# An antibody Fv against a Bradyrhizobium DUF6538 domain-containing protein

The binder covers a surface of the Bradyrhizobium DUF6538 domain-containing protein where two helices, a loop and a strand meet, mixing hydrophobic side chains, exposed backbone and charges of both signs. All structures and mutational effects described here come from computation, not from experiment.

Target sequence: MGLIKDKNGTYYAQRKVTERLQEAVARVLNTGRDRQVFLKKSLGTKHLKAANVAVTHVLADFDRTLADAEALLKDRPVIPIAERCANKAHGRNLLRGSVGE

Starting Fv: VH: EVHLVESGGGLVQPGRSLRLSCAASGFTLSSYKMHWVRQAPGKGLEWVSDISRSIDEGGYADSVKGRFTVSRDNAKNSLYLQMNSLRGEDTAIYYCAKDSRGSYNSEYYYMDVWGQGTTVTVSS VL: DIQMTQSPILLSASVGDRVTITCRASQSISSYLNWYQQRTNGSPRLLIYAASKLASGVPSRFSGSGSGTDFTLTINSLQPDDEADYYCQQGGGSNRYTFGAGTRLEIK

Computed backbone of the complex, before any changes:
Amino acid sequence: MGLIKDKNGTYYAQRKVTERLQEAVARVLNTGRDRQVFLKKSLGTKHLKAANVAVTHVLADFDRTLADAEALLKDRPVIPIAERCANKAHGRNLLRGSVGE
Amino acid sequence: EVHLVESGGGLVQPGRSLRLSCAASGFTLSSYKMHWVRQAPGKGLEWVSDISRSIDEGGYADSVKGRFTVSRDNAKNSLYLQMNSLRGEDTAIYYCAKDSRGSYNSEYYYMDVWGQGTTVTVSS
Amino acid sequence: DIQMTQSPILLSASVGDRVTITCRASQSISSYLNWYQQRTNGSPRLLIYAASKLASGVPSRFSGSGSGTDFTLTINSLQPDDEADYYCQQGGGSNRYTFGAGTRLEIK
């Protein structure tokens, strides 16, 4: 998790998602991706003091997203990623509603 | 209380650009997935774009991918749709909609609040 | 992509009737199906989510059923205000959202 500055000087909040949660986070956010590797959102300011104020809501929302992903894993059977990739070639619905779909 | 108001529609020539806005009240827009859905005259509903809660990355229907960009401004509690290279088939009423998803105990996504729409006409 | 096929396209019925609108997905969508109502000159309104769950403020004469590929919206005891277009929608997942083409319900 971090406060970062882009090439234009605008502050962003960013958090790398642990591999275990990446598929669940993609489903929680419904991004159309198989995996969500980063949570990233602009804070809309070039001023560090304003960025530190704005980041509080964004970090809380990232935490909520990760908590939702954890809850999704607890409600569903977990199948190893290698097995899912093999099954994905033959059965698209094997993992519906779980990590990776 | 929860309310969405679209604006920025109008008459525009093919190939031009237009930017739609959607102002939200009664909730924090960035805490929910938001959608753009359009409806051509006399036709059904067509999903156009979404933006996931918590992140800036948007999704797009194939018909608009590369031409349309969804974004939001947290300070103004507003959603935007930048529409470039407009075509006649983009003529429609454009709705913004709030997704219900904000709970960790549900995997269901549904559009529970809709605006009244803004009309875009792309004509020579 | 998942195709959503609604039938009928046009339905004419009388006040008090029971009507049924069907929606078929080209592949299984489990229970991830929503129904929306749109009255003339109105915005869409959510009726049913998760195939069978009634949205807040929607009268109980509306009901939904189905899972997998075949889904049904049922309206019991039609009222004049039920004259509208009805849309099913594949509701989320890692794919895109898809609406059916719509069913127009006319009240005689």

Binder residues carry the prefix H: or L: and are numbered sequentially along each chain; unprefixed residues belong to the target. Initially, CDR-H2 lies against Leu39, Phe62 and Thr65 and forms salt bridges with Arg33, Asp61 and Asp68, while H:Lys33, H:Tyr109 and L:Tyr97 hydrogen-bond to the Val28–Asn30 stretch. Each trial is compared with the parent sequence, the best design up to that point.

## The CDR3 loops and the Arg27–Gly32 segment

Trial 1 introduces H:R101Q and L:G93Y and is predicted to stabilize the complex. Neither original residue holds a contact. In a shifted pose, H:Gln101 hydrogen-bonds to the Val28 backbone and L:Tyr93 grazes Arg27 and Arg84. A neutral amide may suit the neighborhood of Arg27 better than another arginine. Both mutations are carried forward.

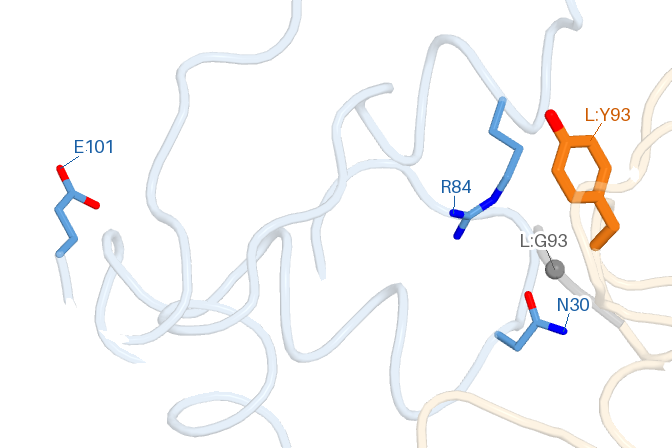
L:G93Y with Asn30, Arg84 and Glu101; close-ups show old side chains in gray, new ones in orange and target residues in blue. Each close-up shows one of several predicted models, with close polar atoms joined by dashes; only those that persist from model to model count as bonds in the text.

Trial 2 combines H:Y104G, H:E107M and L:G92W, and predicted affinity falls sharply. In the parent sequence, H:Tyr104 has no lasting contact, the H:Glu107 backbone bonds to Arg27, and the L:Gly92 backbone bonds to Arg27 and Asn30. Tryptophan may not fit so close an approach, but the variant cannot be placed reliably.

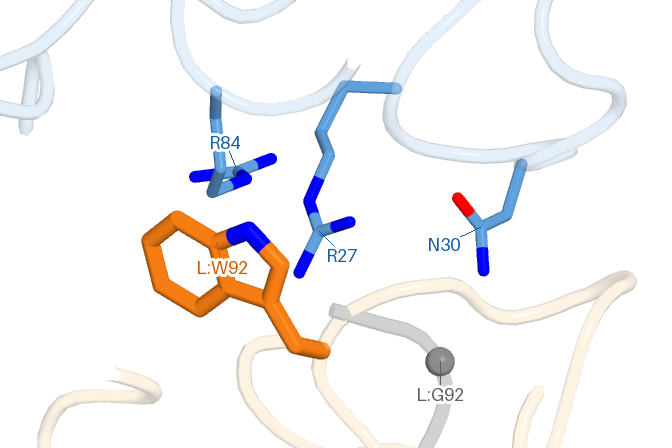
L:G92W, overlaid on the parent pose, with Arg27, Asn30 and Arg84.

With H:D99E, H:E107M and L:N95S, trial 3 is predicted to bind far worse. L:Asn95 normally rests along Asn30–Gly32 and bonds to the Thr31 backbone, which a shorter serine might not reach. No dependable pose emerges, so the cause remains open.

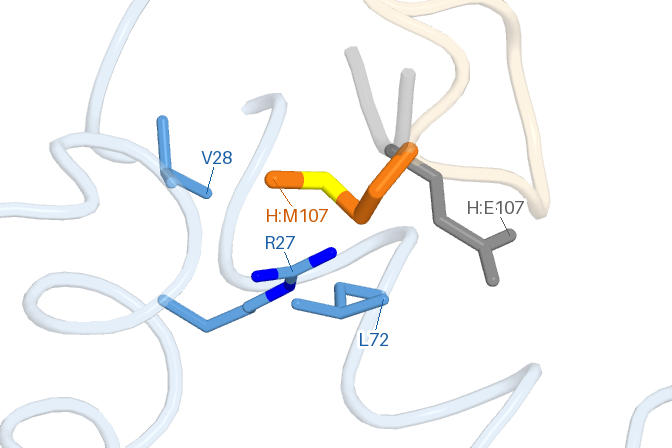
H:E107M, overlaid on the parent pose, with Arg27, Val28 and Leu72.

## The CDR1 loops and their neighbors

In trial 4, H:S30D, H:Y104G and H:S106R raise predicted affinity. H:Asp30 keeps serine's backbone hydrogen bond to Lys41 and adds a salt bridge. H:Arg106 exchanges serine's contact with Asp68 for packing against Ala71 and a salt bridge to Asp75, while H:Gly104 stays unengaged. Charge pairing plausibly explains the gain, and all three mutations enter the parent sequence.

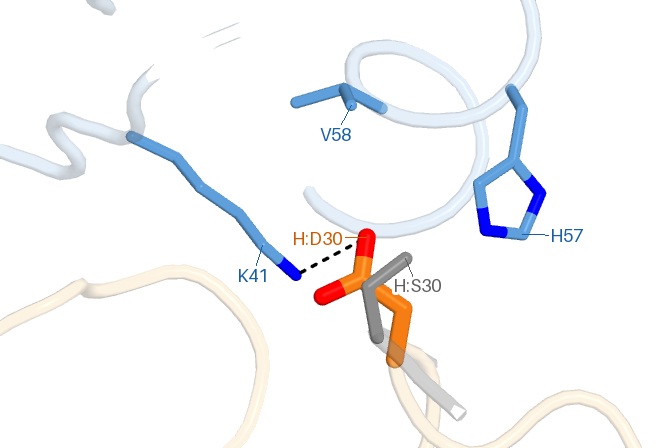
H:S30D with Lys41, His57 and Val58.

Trial 5 makes H:T28H, H:E107S and L:Y93N and is predicted to destabilize the complex. L:Asn93 gains a hydrogen bond to Arg27, but H:His28 loses threonine's faint contact with His57, and H:Ser107 only brushes Ala71 and Leu72. The binder moves, breaking bonds to Leu29, Asp61 and Thr65 that may outweigh the new ones.

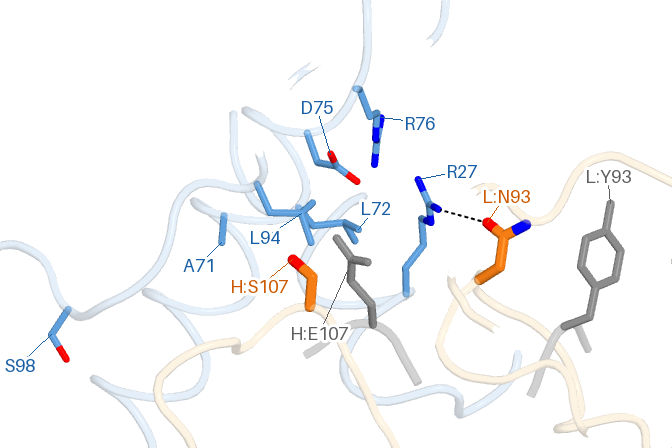
H:E107S and L:Y93N with Arg27, Ala71, Leu72 and nearby target residues.

Trial 6, carrying H:D30Q, H:Q101L and L:S30F, is predicted to bind much worse. Glutamine lacks the charge that pairs with Lys41, and a leucine side chain cannot hydrogen-bond to Val28; L:Ser30 only skims the target's C terminus. Without a credible pose, these explanations rest on chemistry alone.

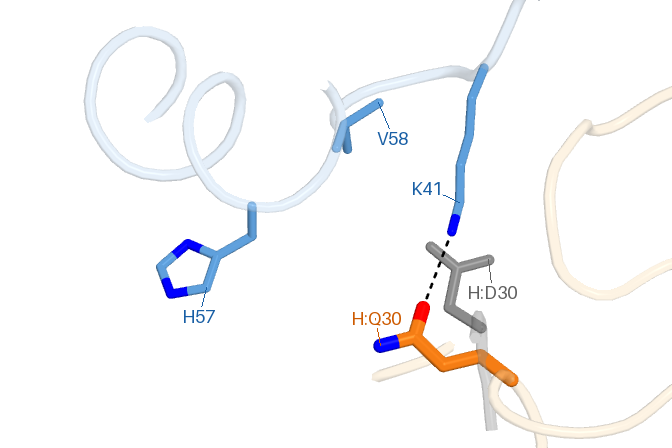
H:D30Q with Lys41, His57 and Val58.

Trial 7 pairs L:Y32F with L:S94V, and predicted affinity falls steeply. The original residues lightly touch Arg27 and Asn30, respectively. Afterwards L:Phe32 lies against Asp75, L:Val94 grazes Arg27, and CDR-H2 loses hydrogen bonds to Asp61 and Thr65. The cost seems to lie in this displacement.

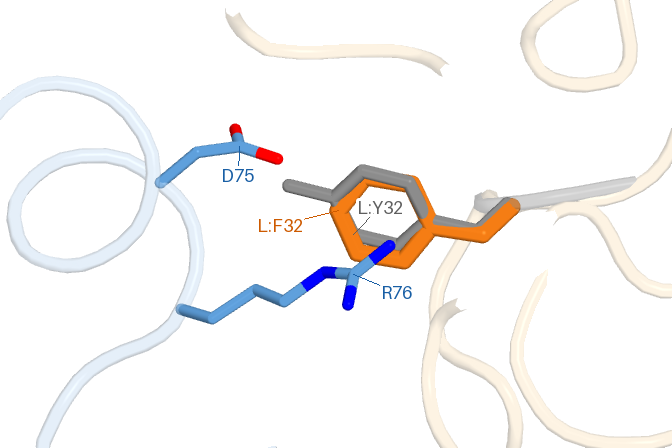
L:Y32F with Asp75 and Arg76, the parent binder overlaid on the new pose.

In trial 8, H:D56N and H:Q101E are predicted to destabilize the complex severely. H:Asp56 sits against Lys41 and bonds to the Ser42 backbone, so its charge may be useful there. Glutamate, unlike H:Gln101, cannot donate a side-chain hydrogen bond to Val28. The variant's placement is too uncertain to confirm either idea.

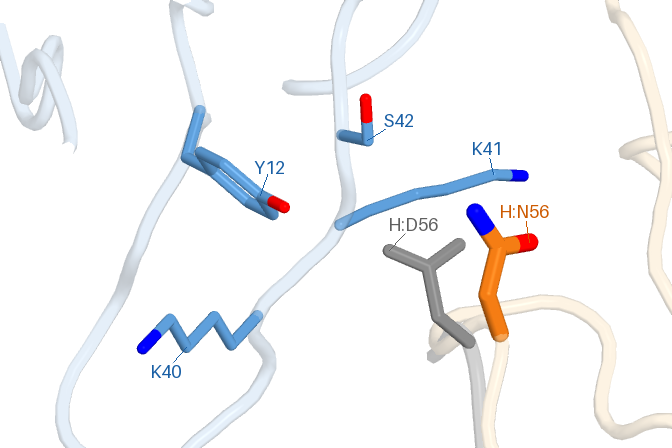
H:D56N, overlaid on the parent pose, with Tyr12, Lys40, Lys41 and Ser42.

## The surface around Val28 and Asn30

Trial 9 introduces H:N105S and H:E107M and is predicted to bind better. Neither H:Asn105 nor its replacement engages the target. H:Glu107 only grazes Arg27, Leu72 and Arg76, whereas methionine settles against Val28 and Leu72, a hydrophobic match that probably supplies the gain. Its presence in trials 2 and 3 suggests that those losses arise from the accompanying mutations or the earlier background. Both mutations are kept.

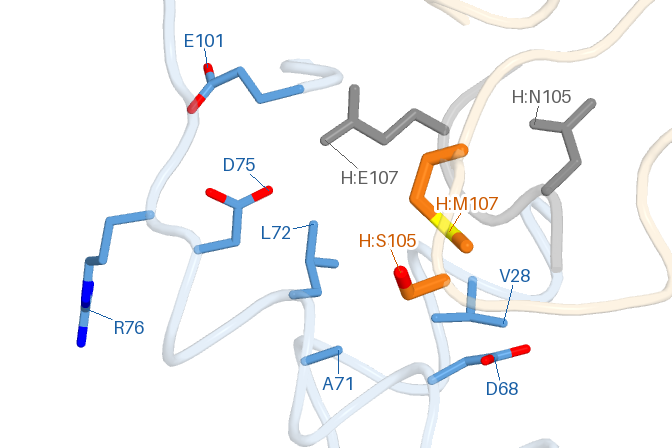
H:E107M and H:N105S with Val28, Leu72, Asp75 and nearby target residues.

With L:G92W and L:Y97K in trial 10, predicted affinity falls greatly. L:Trp92 loses glycine's backbone bonds to Arg27 and Asn30, and L:Lys97 reduces tyrosine's hydrogen bond with Asn30 to a glancing contact. Neighboring bonds break as the pose changes. Together with trial 2, this suggests that L:Gly92 leaves little room for bulk, although it is never mutated alone.

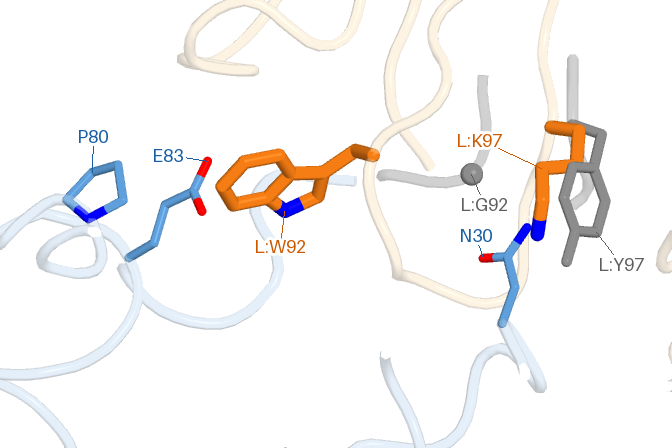
L:G92W and L:Y97K with Asn30, Pro80 and Glu83.

Trial 11 combines H:D99E, L:Y32N and L:G91T and is predicted to bind worse. The longer H:Glu99 newly hydrogen-bonds to Asn30, L:Asn32 loses a slight contact with Arg27, and L:Thr91 stays clear of the target. The binder shifts and gives up bonds to Val28, Leu29 and Lys41, which may offset the addition.

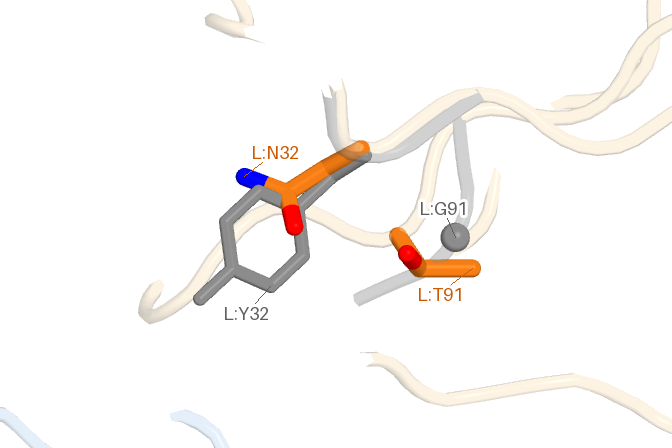
L:Y32N and L:G91T, the parent binder overlaid on the new pose, with no target residue near enough to draw.

## The Asp61–Asp68 helix face

In trial 12, H:D30P, H:R53D and L:S94D are predicted to destabilize the complex strongly. The heavy-chain mutations remove salt bridges to Lys41 and Asp68, and L:Asp94 loses serine's backbone bond to Asn30. An aspartate facing this largely acidic helix is probably repelled, and the altered pose also sacrifices hydrogen bonds to Leu29.

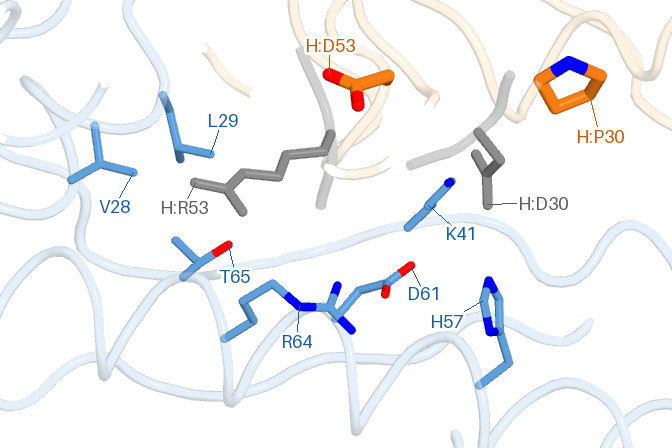
H:R53D and H:D30P with Lys41, Asp61, Arg64, Thr65 and nearby target residues.

Trial 13 makes H:S54W and L:S30H, and predicted affinity falls sharply. H:Ser54 fits against Phe62 and Thr65 and hydrogen-bonds to the latter, whereas L:Ser30 has no persistent partner. Crowding by tryptophan is the likelier cause, though no trustworthy pose is available.

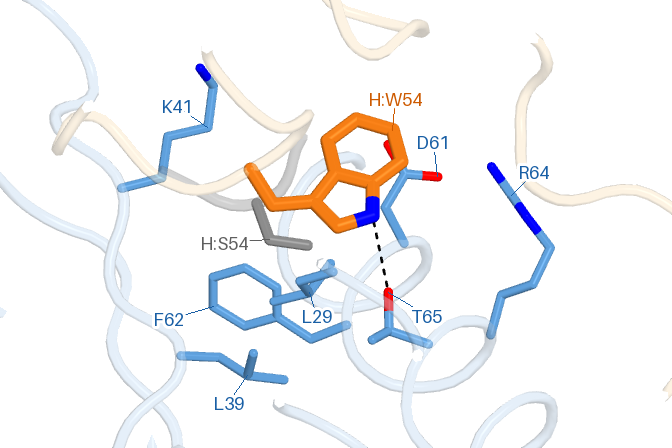
H:S54W with Leu29, Leu39, Phe62, Thr65 and nearby target residues.

H:S31Q and L:S31H, in trial 14, leave predicted affinity essentially unchanged. Where H:Ser31 skims Asp61 and Arg64, glutamine hydrogen-bonds to His57 and Arg64; the light-chain site remains out of contact. The new bonds may merely replace bonds to water. The parent sequence is retained.

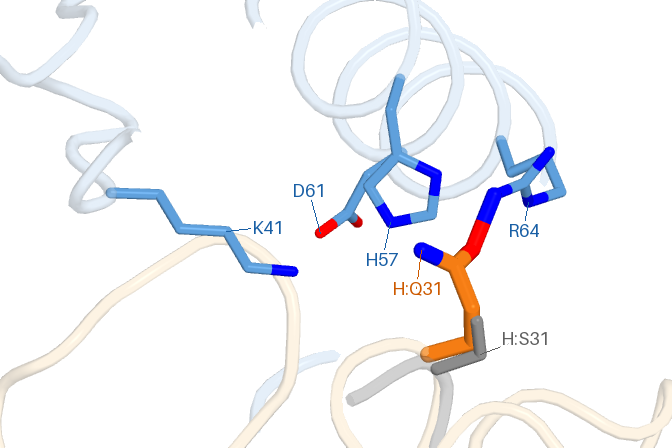
H:S31Q with Lys41, His57, Asp61 and Arg64.

Trial 15 pairs H:R53Y with H:I55Q and is predicted to bind far worse. Tyrosine contacts Lys41, Asp61 and Thr65 and removes the like charge near Arg64, but forfeits the Asp68 salt bridge. H:Gln55 keeps isoleucine's contact with Leu29 but loses Leu39, and the binder moves. Lost charge pairing and a polar group beside the leucines may both contribute.

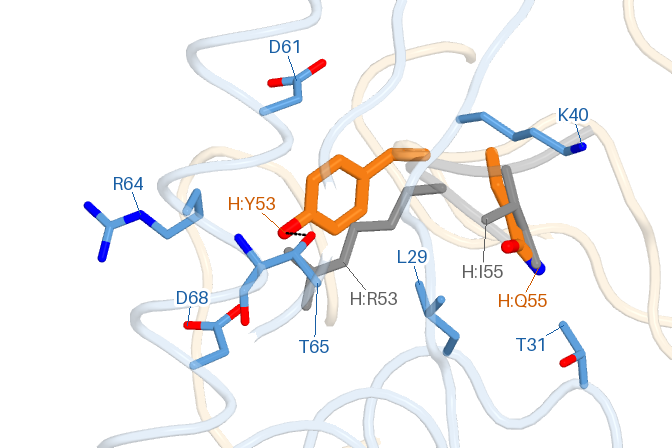
H:R53Y and H:I55Q with Leu29, Asp61, Thr65, Asp68 and nearby target residues.

## The tyrosines around Arg27

Trial 16 introduces L:Y32H and L:Y93Q, and predicted affinity falls. L:His32 brushes Val99 instead of Arg27, and L:Gln93 loses the backbone bond to Arg27, as does L:Gly92. New contacts between H:Ser105 and Asp75 apparently do not compensate. The tyrosines may help position the light-chain backbone.

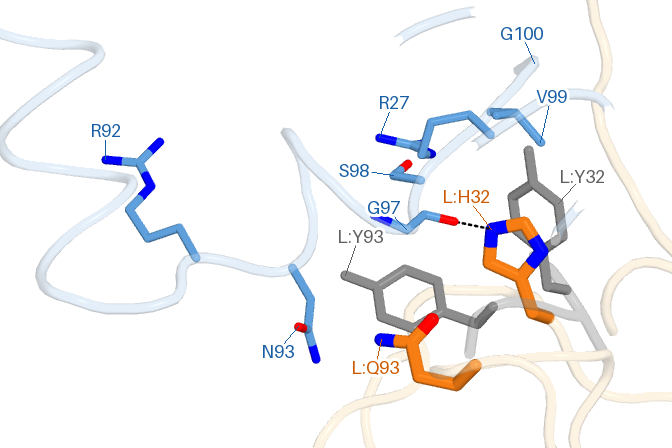
L:Y93Q and L:Y32H with Arg27, Val99 and nearby target residues.

In trial 17, H:D30S and H:Y109I are predicted to destabilize the complex greatly. Reverting to serine loses both bonds to Lys41. H:Tyr109 bonds to the Arg27 and Val28 backbone and lies against Arg27 and Asn30, whereas isoleucine holds no contact in the shifted pose. Either loss could account for the result.

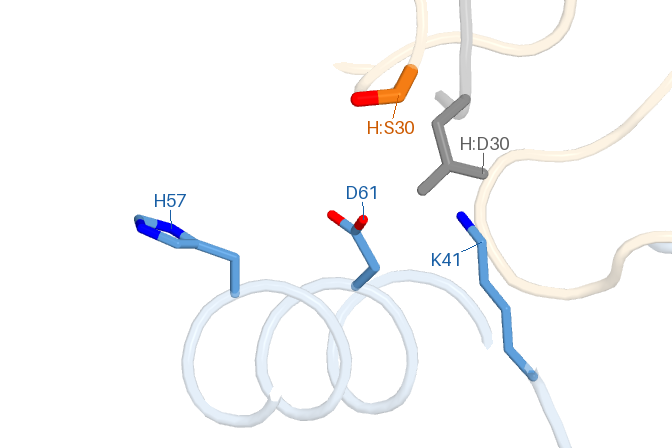
H:D30S with Lys41, His57 and Asp61.

## The interface as a whole

The best design is that of trial 9, carrying H:S30D, H:R101Q, H:Y104G, H:N105S, H:S106R, H:E107M and L:G93Y. It is predicted to bind far better than the starting Fv, and its interface is modelled with moderate confidence.

Final Fv: VH: EVHLVESGGGLVQPGRSLRLSCAASGFTLDSYKMHWVRQAPGKGLEWVSDISRSIDEGGYADSVKGRFTVSRDNAKNSLYLQMNSLRGEDTAIYYCAKDSQGSGSRMYYYMDVWGQGTTVTVSS VL: DIQMTQSPILLSASVGDRVTITCRASQSISSYLNWYQQRTNGSPRLLIYAASKLASGVPSRFSGSGSGTDFTLTINSLQPDDEADYYCQQGGYSNRYTFGAGTRLEIK

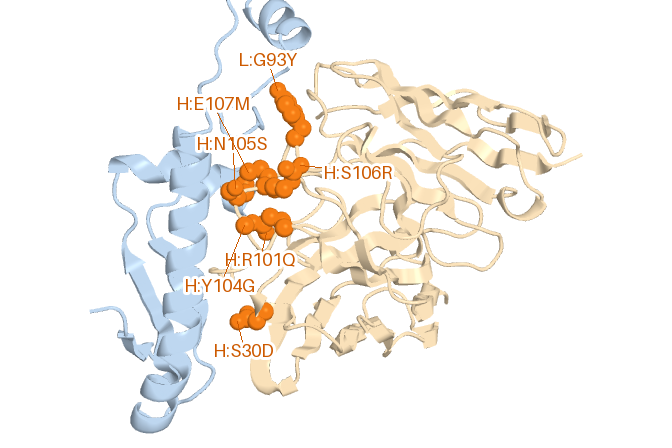
The final complex, with the target in pale blue, the binder in pale orange and side chains that differ from the start as orange spheres.

The predictions favor a binder that hydrogen-bonds along Arg27–Thr31, using H:Lys33, H:Ser52, H:Gln101, H:Tyr109, L:Asn95, L:Tyr97 and the CDR-L3 backbone. They favor hydrophobic side chains at H:Ile55, against Leu29 and Leu39, and at H:Met107, against Val28 and Leu72, with a small polar H:Ser54 beside Phe62 and Thr65. Complementary charges surround these contacts: H:Asp30 with Lys41, H:Arg53 with Asp68, and H:Glu57 with Arg33. The H:Arg106 salt bridge does not persist in the final model.

Because every trial combines mutations, preferences at single positions remain inferences. With that limit, the predictions argue against bulk at H:Ser54 or L:Gly92, removal of the paired charges, a polar residue at H:Ile55, loss of the H:Gln101 amide, and replacement of the tyrosines around Arg27 and Asn30.